A minibinder against 6-carboxy-5,6,7,8-tetrahydropterin synthase

The starting design is a 65-residue minibinder that rests a loop and two helices against 6-carboxy-5,6,7,8-tetrahydropterin synthase from Alphaproteobacteria. All structures and binding outcomes described here are computed, not measured.

Target sequence: MFEICFTRRYSMSHRLYSLKDSRCFVPHGHNEFVKVYLSRPENDALDGDTNMMAPFDTLKKTWHQWVDNHLDHSLHLSDKDPLIGFFRDNEPENLAHLLVTPGDPTTEALAACLFAKINAFLNDLGLGIVCRRLEIEETPTNTVIFHGDPDKALCTDSYPGPARPWWKRADMSINDLA

Starting binder sequence: MKRYERFDHFPNFDLMEKALEWVLKILEENGGNPEIIEYVKEELKELREAKKEYEEEEGEDHEFH

A model of the two together, with the target as the first chain:
């Protein structure tokens, strides 16, 4: 089976609201790399002519646009983080810079959200291409690999957003705060 | 390494400064961990110095406006 792999760099910041006695409670950032592994599970044979499994530019375009223009330089916050209320009340123009996860925005939570997001983009393309593995290199020595089910990995029981949250939509959103 | 490069992961300096100021305010008002309070104060100091350094480089290019 063939897999097509793409890597994209972005910068982010986050804080872990639940860790009040840790430096992680204070906003801090990383330069991260997201690596995605794409396949066409129902038809992985080459045709003997062009031998093109999928147009790479078509697979990349919307995903890289979202990463570069919306994920990059975003501040990641728990959906329970009172900082969201502060920005809503005092600096509502900055809400567009917030990426909101169900619970603390750990690299694990982001990996599950990004896995869902790229599959929403791929499903919208209708090419039979899926992402089955995603990696986030948080630091040179710490990498999170996700190849599970985001609906089982993320606890959304108290998530205030819509039933179809931003990470399940093929759009440019990074939160459901509007 | 320029001082502001440590902070170039954030959306912008003003957003980050406001976030750190709010975090500090809430920690002080609620009797937060003293070690974390001191850490935020140091981060705010470093961020403000980095912002000033960054603005001085930008101001050199735009001093007539």
């Amino acid at each position: 089976m063939f897999e097509i792999c793409f890597t994209r760099r972005y910068s982010m910041s986050h804080r872990l609201y639940s860790l009040k006695d840790s430096r992680c409670f204070v906003p801090h950032g990383h330069n991260e790399f997201v690596k995605v592994y794409l396949s066409r599970p129902e038809n992985d044979a080459l045709d003997g002519d062009t031998n093109m499994m999928a147009p790479f530019d078509t697979l990349k375009k919307t995903w890289h646009q979202w990463v570069d223009n919306h994920l990059d330089h975003s501040l990641h916050l728990s959906d329970k983080d009172p900082l969201i209320g502060f920005f809503r009340d005092n600096e509502p123009e900055n809400l567009a810079h917030l990426l909101v996860t169900p619970g603390d925005p750990t690299t694990e939570a982001l990996a599950a959200c990004l896995f869902a997001k790229i599959n929403a983009f791929l499903n919208d393309l209708g090419l039979g291409i899926v992402c089955r593995r995603l990696e986030i290199e948080e630091t040179p020595t710490n990498t999170v690999i996700f190849h599970g089910d985001p609906d089982k990995a993320l606890c959304t029981d108290s998530y205030p957003g819509p039933a179809r949250p931003w990470w399940k939509r093929a759009d440019m959103s990074i939160n459901d705060l509007a | 390494m320029k001082r502001y490069e440590r902070f170039d992961h954030f959306p912008n300096f003003d957003l980050m400064e406001k976030a750190l100021e709010w975090v500090l305010k809430i920690l002080e008002e609620n009797g937060g961990n003293p070690e974390i309070i001191e850490y935020v104060k140091e981060e705010l100091k470093e961020l403000r110095e980095a912002k000033k350094e960054y603005e001085e480089e930008e101001g050199e290019d735009h001093e007539f406006h």

The binder's loop from Asp8 to Pro11 lies across the target's strands and hydrogen bonds to target His73. Its second helix runs along a largely nonpolar surface that includes target Phe25, Pro27, Leu83, Phe86 and Phe87. Its third helix meets the target between Asp21 and Val26. This design is the current lead at the outset, and each candidate is made from the current lead and compared with it.

The first candidate is H9Y/L15H. Binder His9 touches target Ser11, Gly29 and His30 and hydrogen bonds to Asn31, while binder Leu15 sits against target Phe87, Asn94 and His97. The pair is expected to hurt binding and is dropped. Tyr9 reaches target His28 but loses His30 and Asn31, and the new His15 only grazes target His97. Either loss could be responsible.

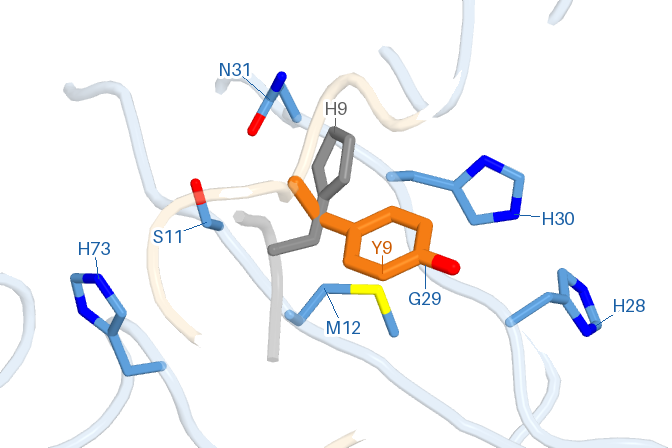
H9Y near target Ser11, His28, Gly29, His30 and Asn31, with the old side chain in gray, the new one in orange and target residues in blue. These views use one predicted model apiece and draw its polar contacts as dashes; the text follows the consensus of the predictions, so the two can differ.

L15N changes only the second-helix leucine that meets target Phe87, Asn94 and His97. It is expected to hurt badly. Asn15 keeps just the Phe87 contact, and the binder's loop loses some contact too. A polar amide is probably a poor substitute for a hydrocarbon beside this aromatic ring.

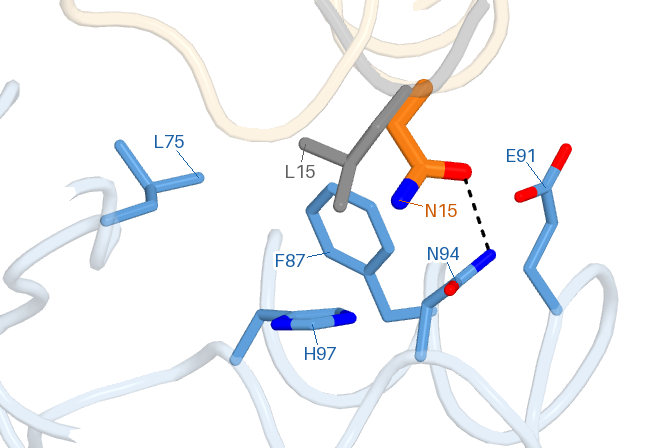
L15N among target Leu75, Phe87, Glu91, Asn94 and His97.

H9F/F10S alters the loop, where His9 bonds to target Asn31 and Phe10 lies against target Ser13 and His28. Little change is expected, so the current lead stays. Phe9 covers the same residues as the histidine without its hydrogen bond, and a backbone bond to target His73 forms at Ser10 as the one at Asp8 disappears. The loop seems able to trade one arrangement for another.

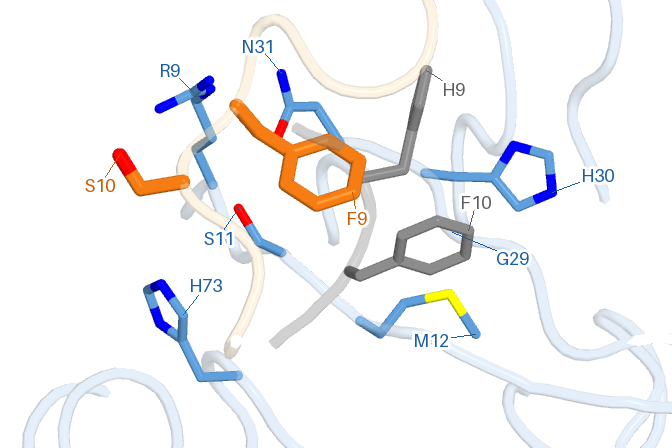
H9F/F10S near target Ser11, Gly29, His30, Asn31 and His73, with the old binder laid onto the new pose.

I26E replaces a second-helix isoleucine that has no lasting contact with the target. The mutation is expected to help, and this candidate becomes the current lead. Glu26 forms a salt bridge with target Arg15. Contacts also shift elsewhere, with binder His9 exchanging its bond to target Asn31 for one to the Gly29 backbone, but the likeliest source of the gain is a charge pair at a previously idle position.

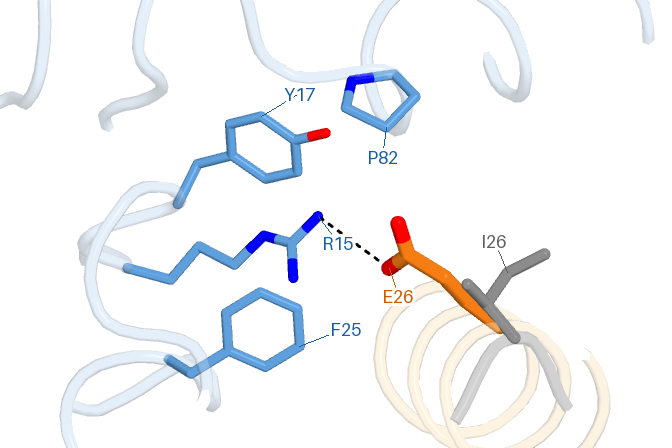
I26E with target Arg15, Tyr17, Phe25 and Pro82.

I36Y/Y39D falls in the third helix, where Ile36 fits against target Asp21, Ser22 and Arg23, and Tyr39 against target Arg23 and Val26. Together the mutations are expected to hurt severely. Yet Tyr36 hydrogen bonds to the target backbone at Asp21 and Ser22, and Asp39 makes a salt bridge with target Arg23. These polar links may not repay the loss of the ring at 39 or the cost of fitting one at 36, and the two effects cannot be separated.

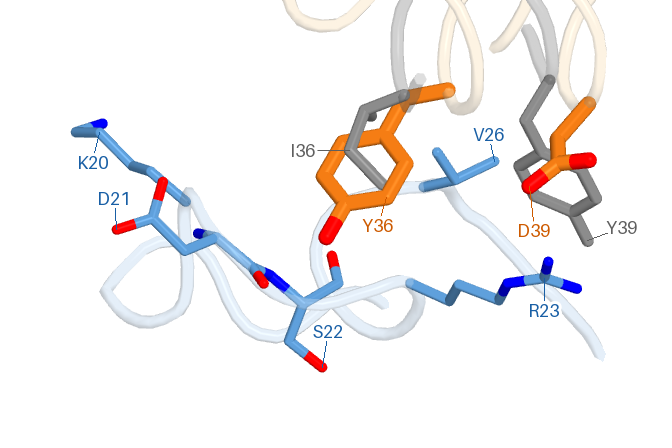
I36Y/Y39D beside target Asp21, Ser22, Arg23 and Val26.

F10T removes the loop's aromatic ring from target Ser13 and His28. Predicted binding stays about level, and the mutation is not kept. Like serine before it, Thr10 takes over the backbone bond to target His73 from binder Asp8, which suggests that the loop can manage without the ring.

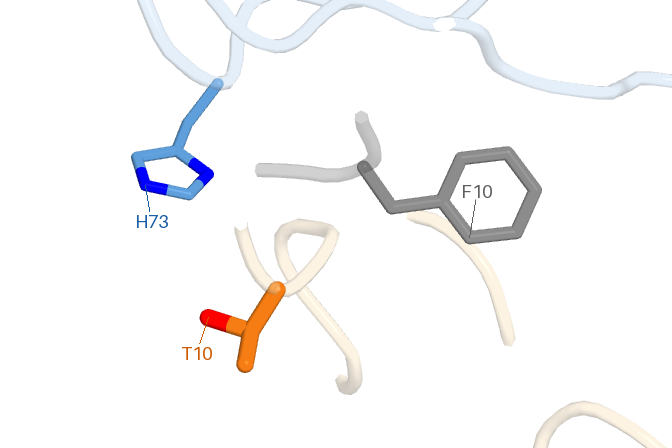
F10T and target His73, with the old binder laid onto the new pose.

I36A trims the side chain lying against target Asp21, Ser22 and Arg23 to a methyl group. This is expected to hurt a great deal. Ala36 loses those contacts and merely brushes target Val26. The isoleucine's bulk probably seats the third helix on this stretch of the target.

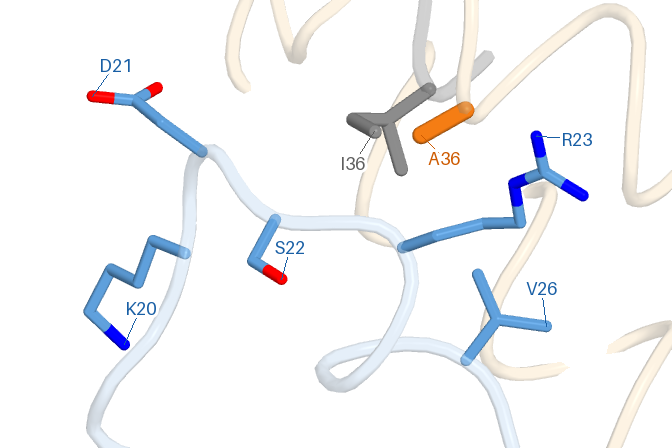
I36A beside target Asp21, Ser22, Arg23 and Val26.

L27W enlarges a second-helix residue that touches target Phe25. The expectation is that it hurts. Trp27 retains Phe25 and reaches target Lys20, but farther back along the helix, binder Met16 and Ala19 lose target Leu75 and Phe87, respectively. The indole may nudge the helix, although the contacts give no clear explanation.

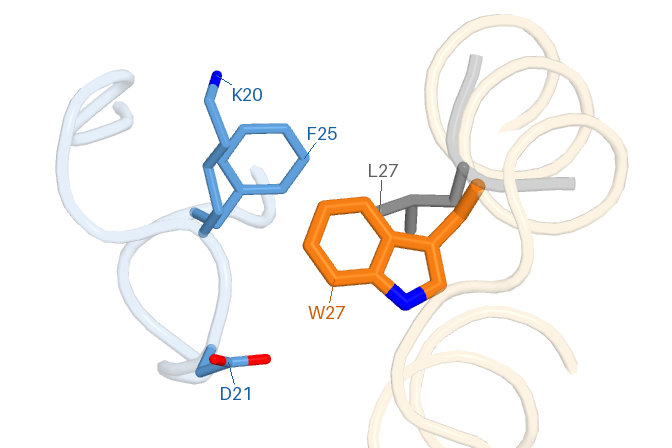
L27W with target Lys20, Asp21 and Phe25.

H65A changes the binder's C-terminal residue, which makes no persistent contact with the target. It is expected neither to help nor to hurt, and it is set aside. Ala65 is equally unengaged, consistent with a position that contributes little to recognition.

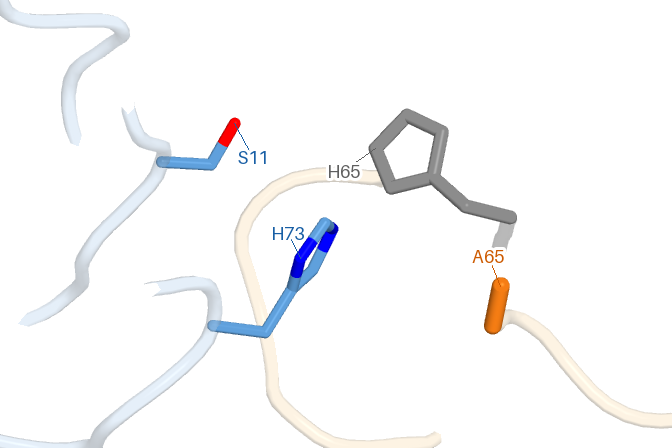
H65A, shown with target Ser11 and His73.

N33Y/I36T replaces both the loop asparagine that hydrogen bonds to target Asp21 and the isoleucine beside target Asp21 to Arg23. This combination is expected to hurt. Tyr33 touches Asp21 without the hydrogen bond, and Thr36 makes only glancing contact with target Ser22 and Val26. Either change could loosen this end of the interface.

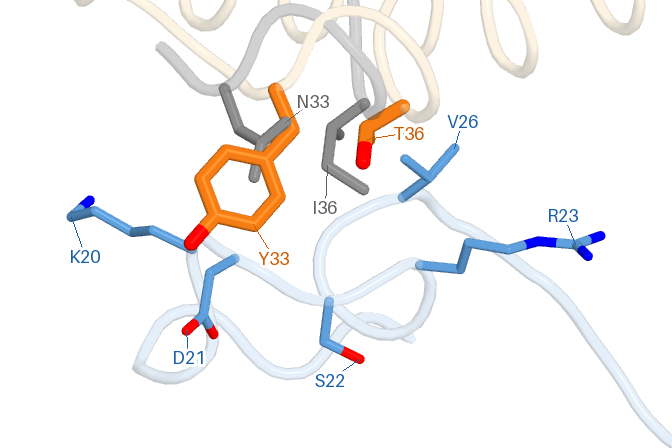
N33Y/I36T near target Asp21, Ser22, Arg23 and Val26.

I36W puts a large aromatic group where the isoleucine meets target Asp21, Ser22 and Arg23. The substitution is expected to hurt sharply. Trp36 still touches Ser22 and Arg23, but target Asp21 loses both its contact with this position and its bond to binder Asn33. The site appears to need a particular shape, which extra nonpolar surface cannot replace.

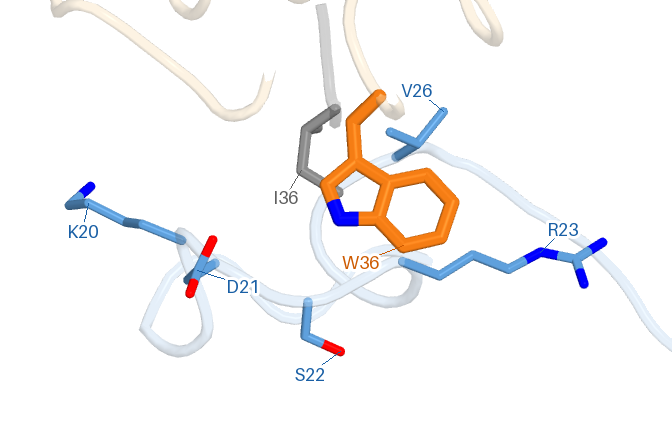
I36W beside target Asp21, Ser22, Arg23 and Val26.

I36T now appears alone, replacing the same isoleucine against target Asp21 to Arg23. It is expected to hurt, though less than alanine or tryptophan. Thr36 only skims target Ser22 and Val26, and binder Asn33 again loses its bond to target Asp21. Threonine is branched like isoleucine but is probably too short and polar to fill its place. This mutation could by itself account for the result of N33Y/I36T.

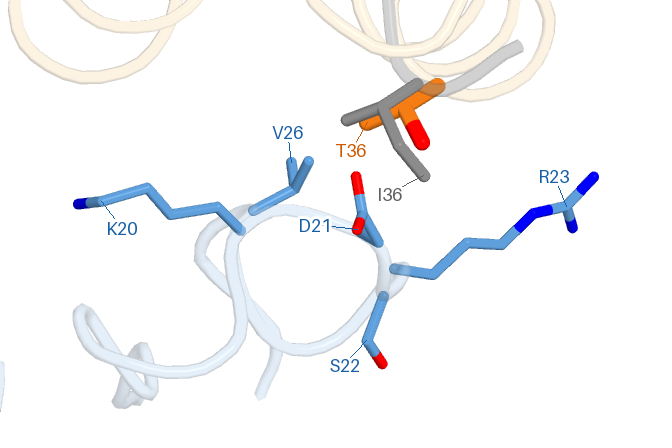
I36T beside target Asp21, Ser22, Arg23 and Val26.

W22F exchanges aromatic residues in the second helix, where Trp22 lies on target Pro82, Leu83 and Phe86. The exchange is expected to help, and it joins I26E in the current lead. Phe22 keeps the same partners. Elsewhere, binder Phe10 and Val23 gain contact with target Pro27, and binder Glu26 with target Phe25, while binder Met16 and Ala19 lose target Leu75 and Phe87. The smaller ring may cover the patch while letting the helix settle toward Phe25 and Pro27.

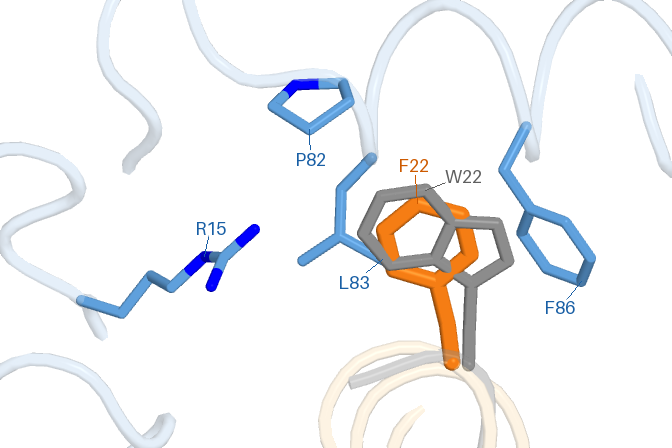
W22F with target Arg15, Pro82, Leu83 and Phe86.

L27G removes the leucine side chain that touches target Phe25. No appreciable change in binding is expected, and Leu27 is retained. Gly27 makes no steady contact, so the leucine seems to add little, perhaps because binder Val23 and Glu26 also cover Phe25. This position tolerates losing its side chain better than gaining an indole.

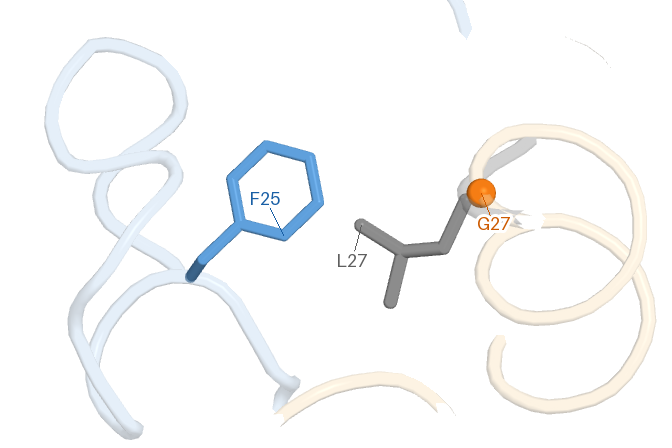
L27G and target Phe25.

F10V shrinks the loop phenylalanine, which in the current lead touches target Ser13, Pro27 and His28. The prediction is essentially unchanged, and the current lead stands. Val10 has only faint contact with target Ser13 and His73. Together with the serine and threonine variants, this suggests that the ring matters less than its contacts imply.

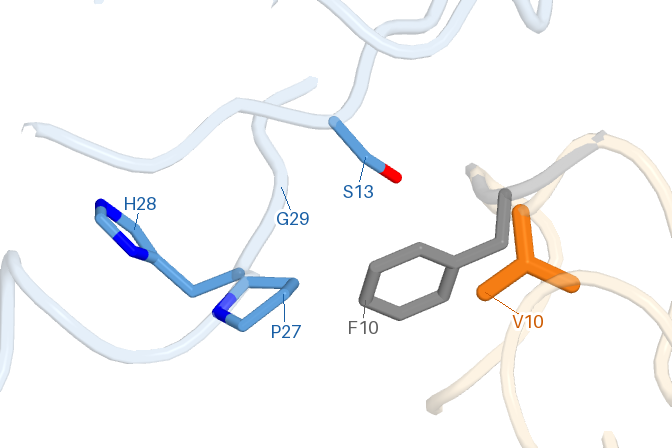
F10V near target Ser13, Pro27, His28 and Gly29.

L15V/V23T makes two mutations in the second helix, where Leu15 meets target Phe87, Asn94 and His97, and Val23 meets target Phe25 and Pro27. The pair is expected to help, and both are carried forward. Val15 gives up His97 but, unlike histidine or asparagine, keeps a hydrocarbon against Phe87. Thr23 preserves the valine's contacts, adds target Val26 and hydrogen bonds to target Arg15. Adding a hydroxyl with little change of shape is a plausible source of the gain, but neither mutation is tested alone.

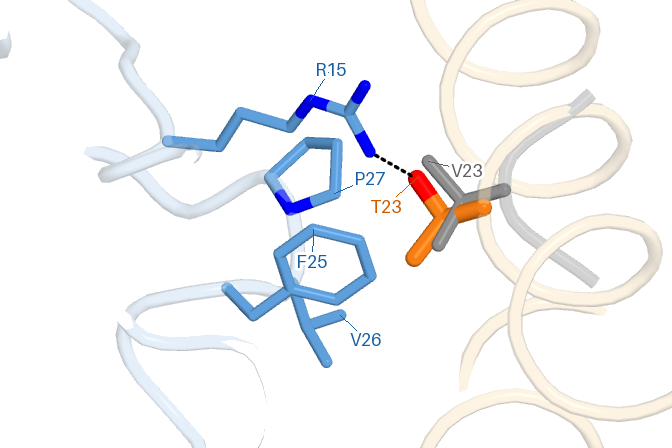
V23T with target Arg15, Phe25, Val26 and Pro27.

The best design overall carries L15V/W22F/V23T/I26E. It is predicted to bind far better than the starting design, and its interface is modelled with confidence.

Final binder sequence: MKRYERFDHFPNFDVMEKALEFTLKELEENGGNPEIIEYVKEELKELREAKKEYEEEEGEDHEFH

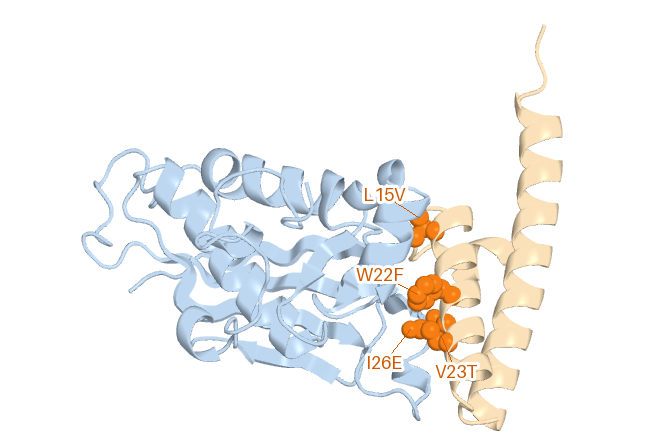
The whole final complex, with the target in pale blue, the binder in pale orange and the side chains that differ from the start as orange spheres.

Against this target, the predictions favor a second helix that combines compact nonpolar side chains with polar partners for target Arg15. They prefer an aliphatic residue at binder position 15 beside target Phe87, and phenylalanine over tryptophan at 22 against target Pro82, Leu83 and Phe86. Arg15 is met by glutamate at 26 and threonine at 23, the latter supported only in combination with Val15. In the third helix they favor isoleucine at 36 over every replacement tried, and the best design keeps Asn33 and Tyr39 nearby, though neither is varied alone.

The predictions disfavor asparagine at binder position 15, tryptophan at 27, and small, polar or bulky aromatic residues at 36. Positions 10 and 65 tolerate the changes tried. New hydrogen bonds and salt bridges accompany predicted gains where they add to the existing fit, but they do not rescue the candidate that gives up Ile36 and Tyr39.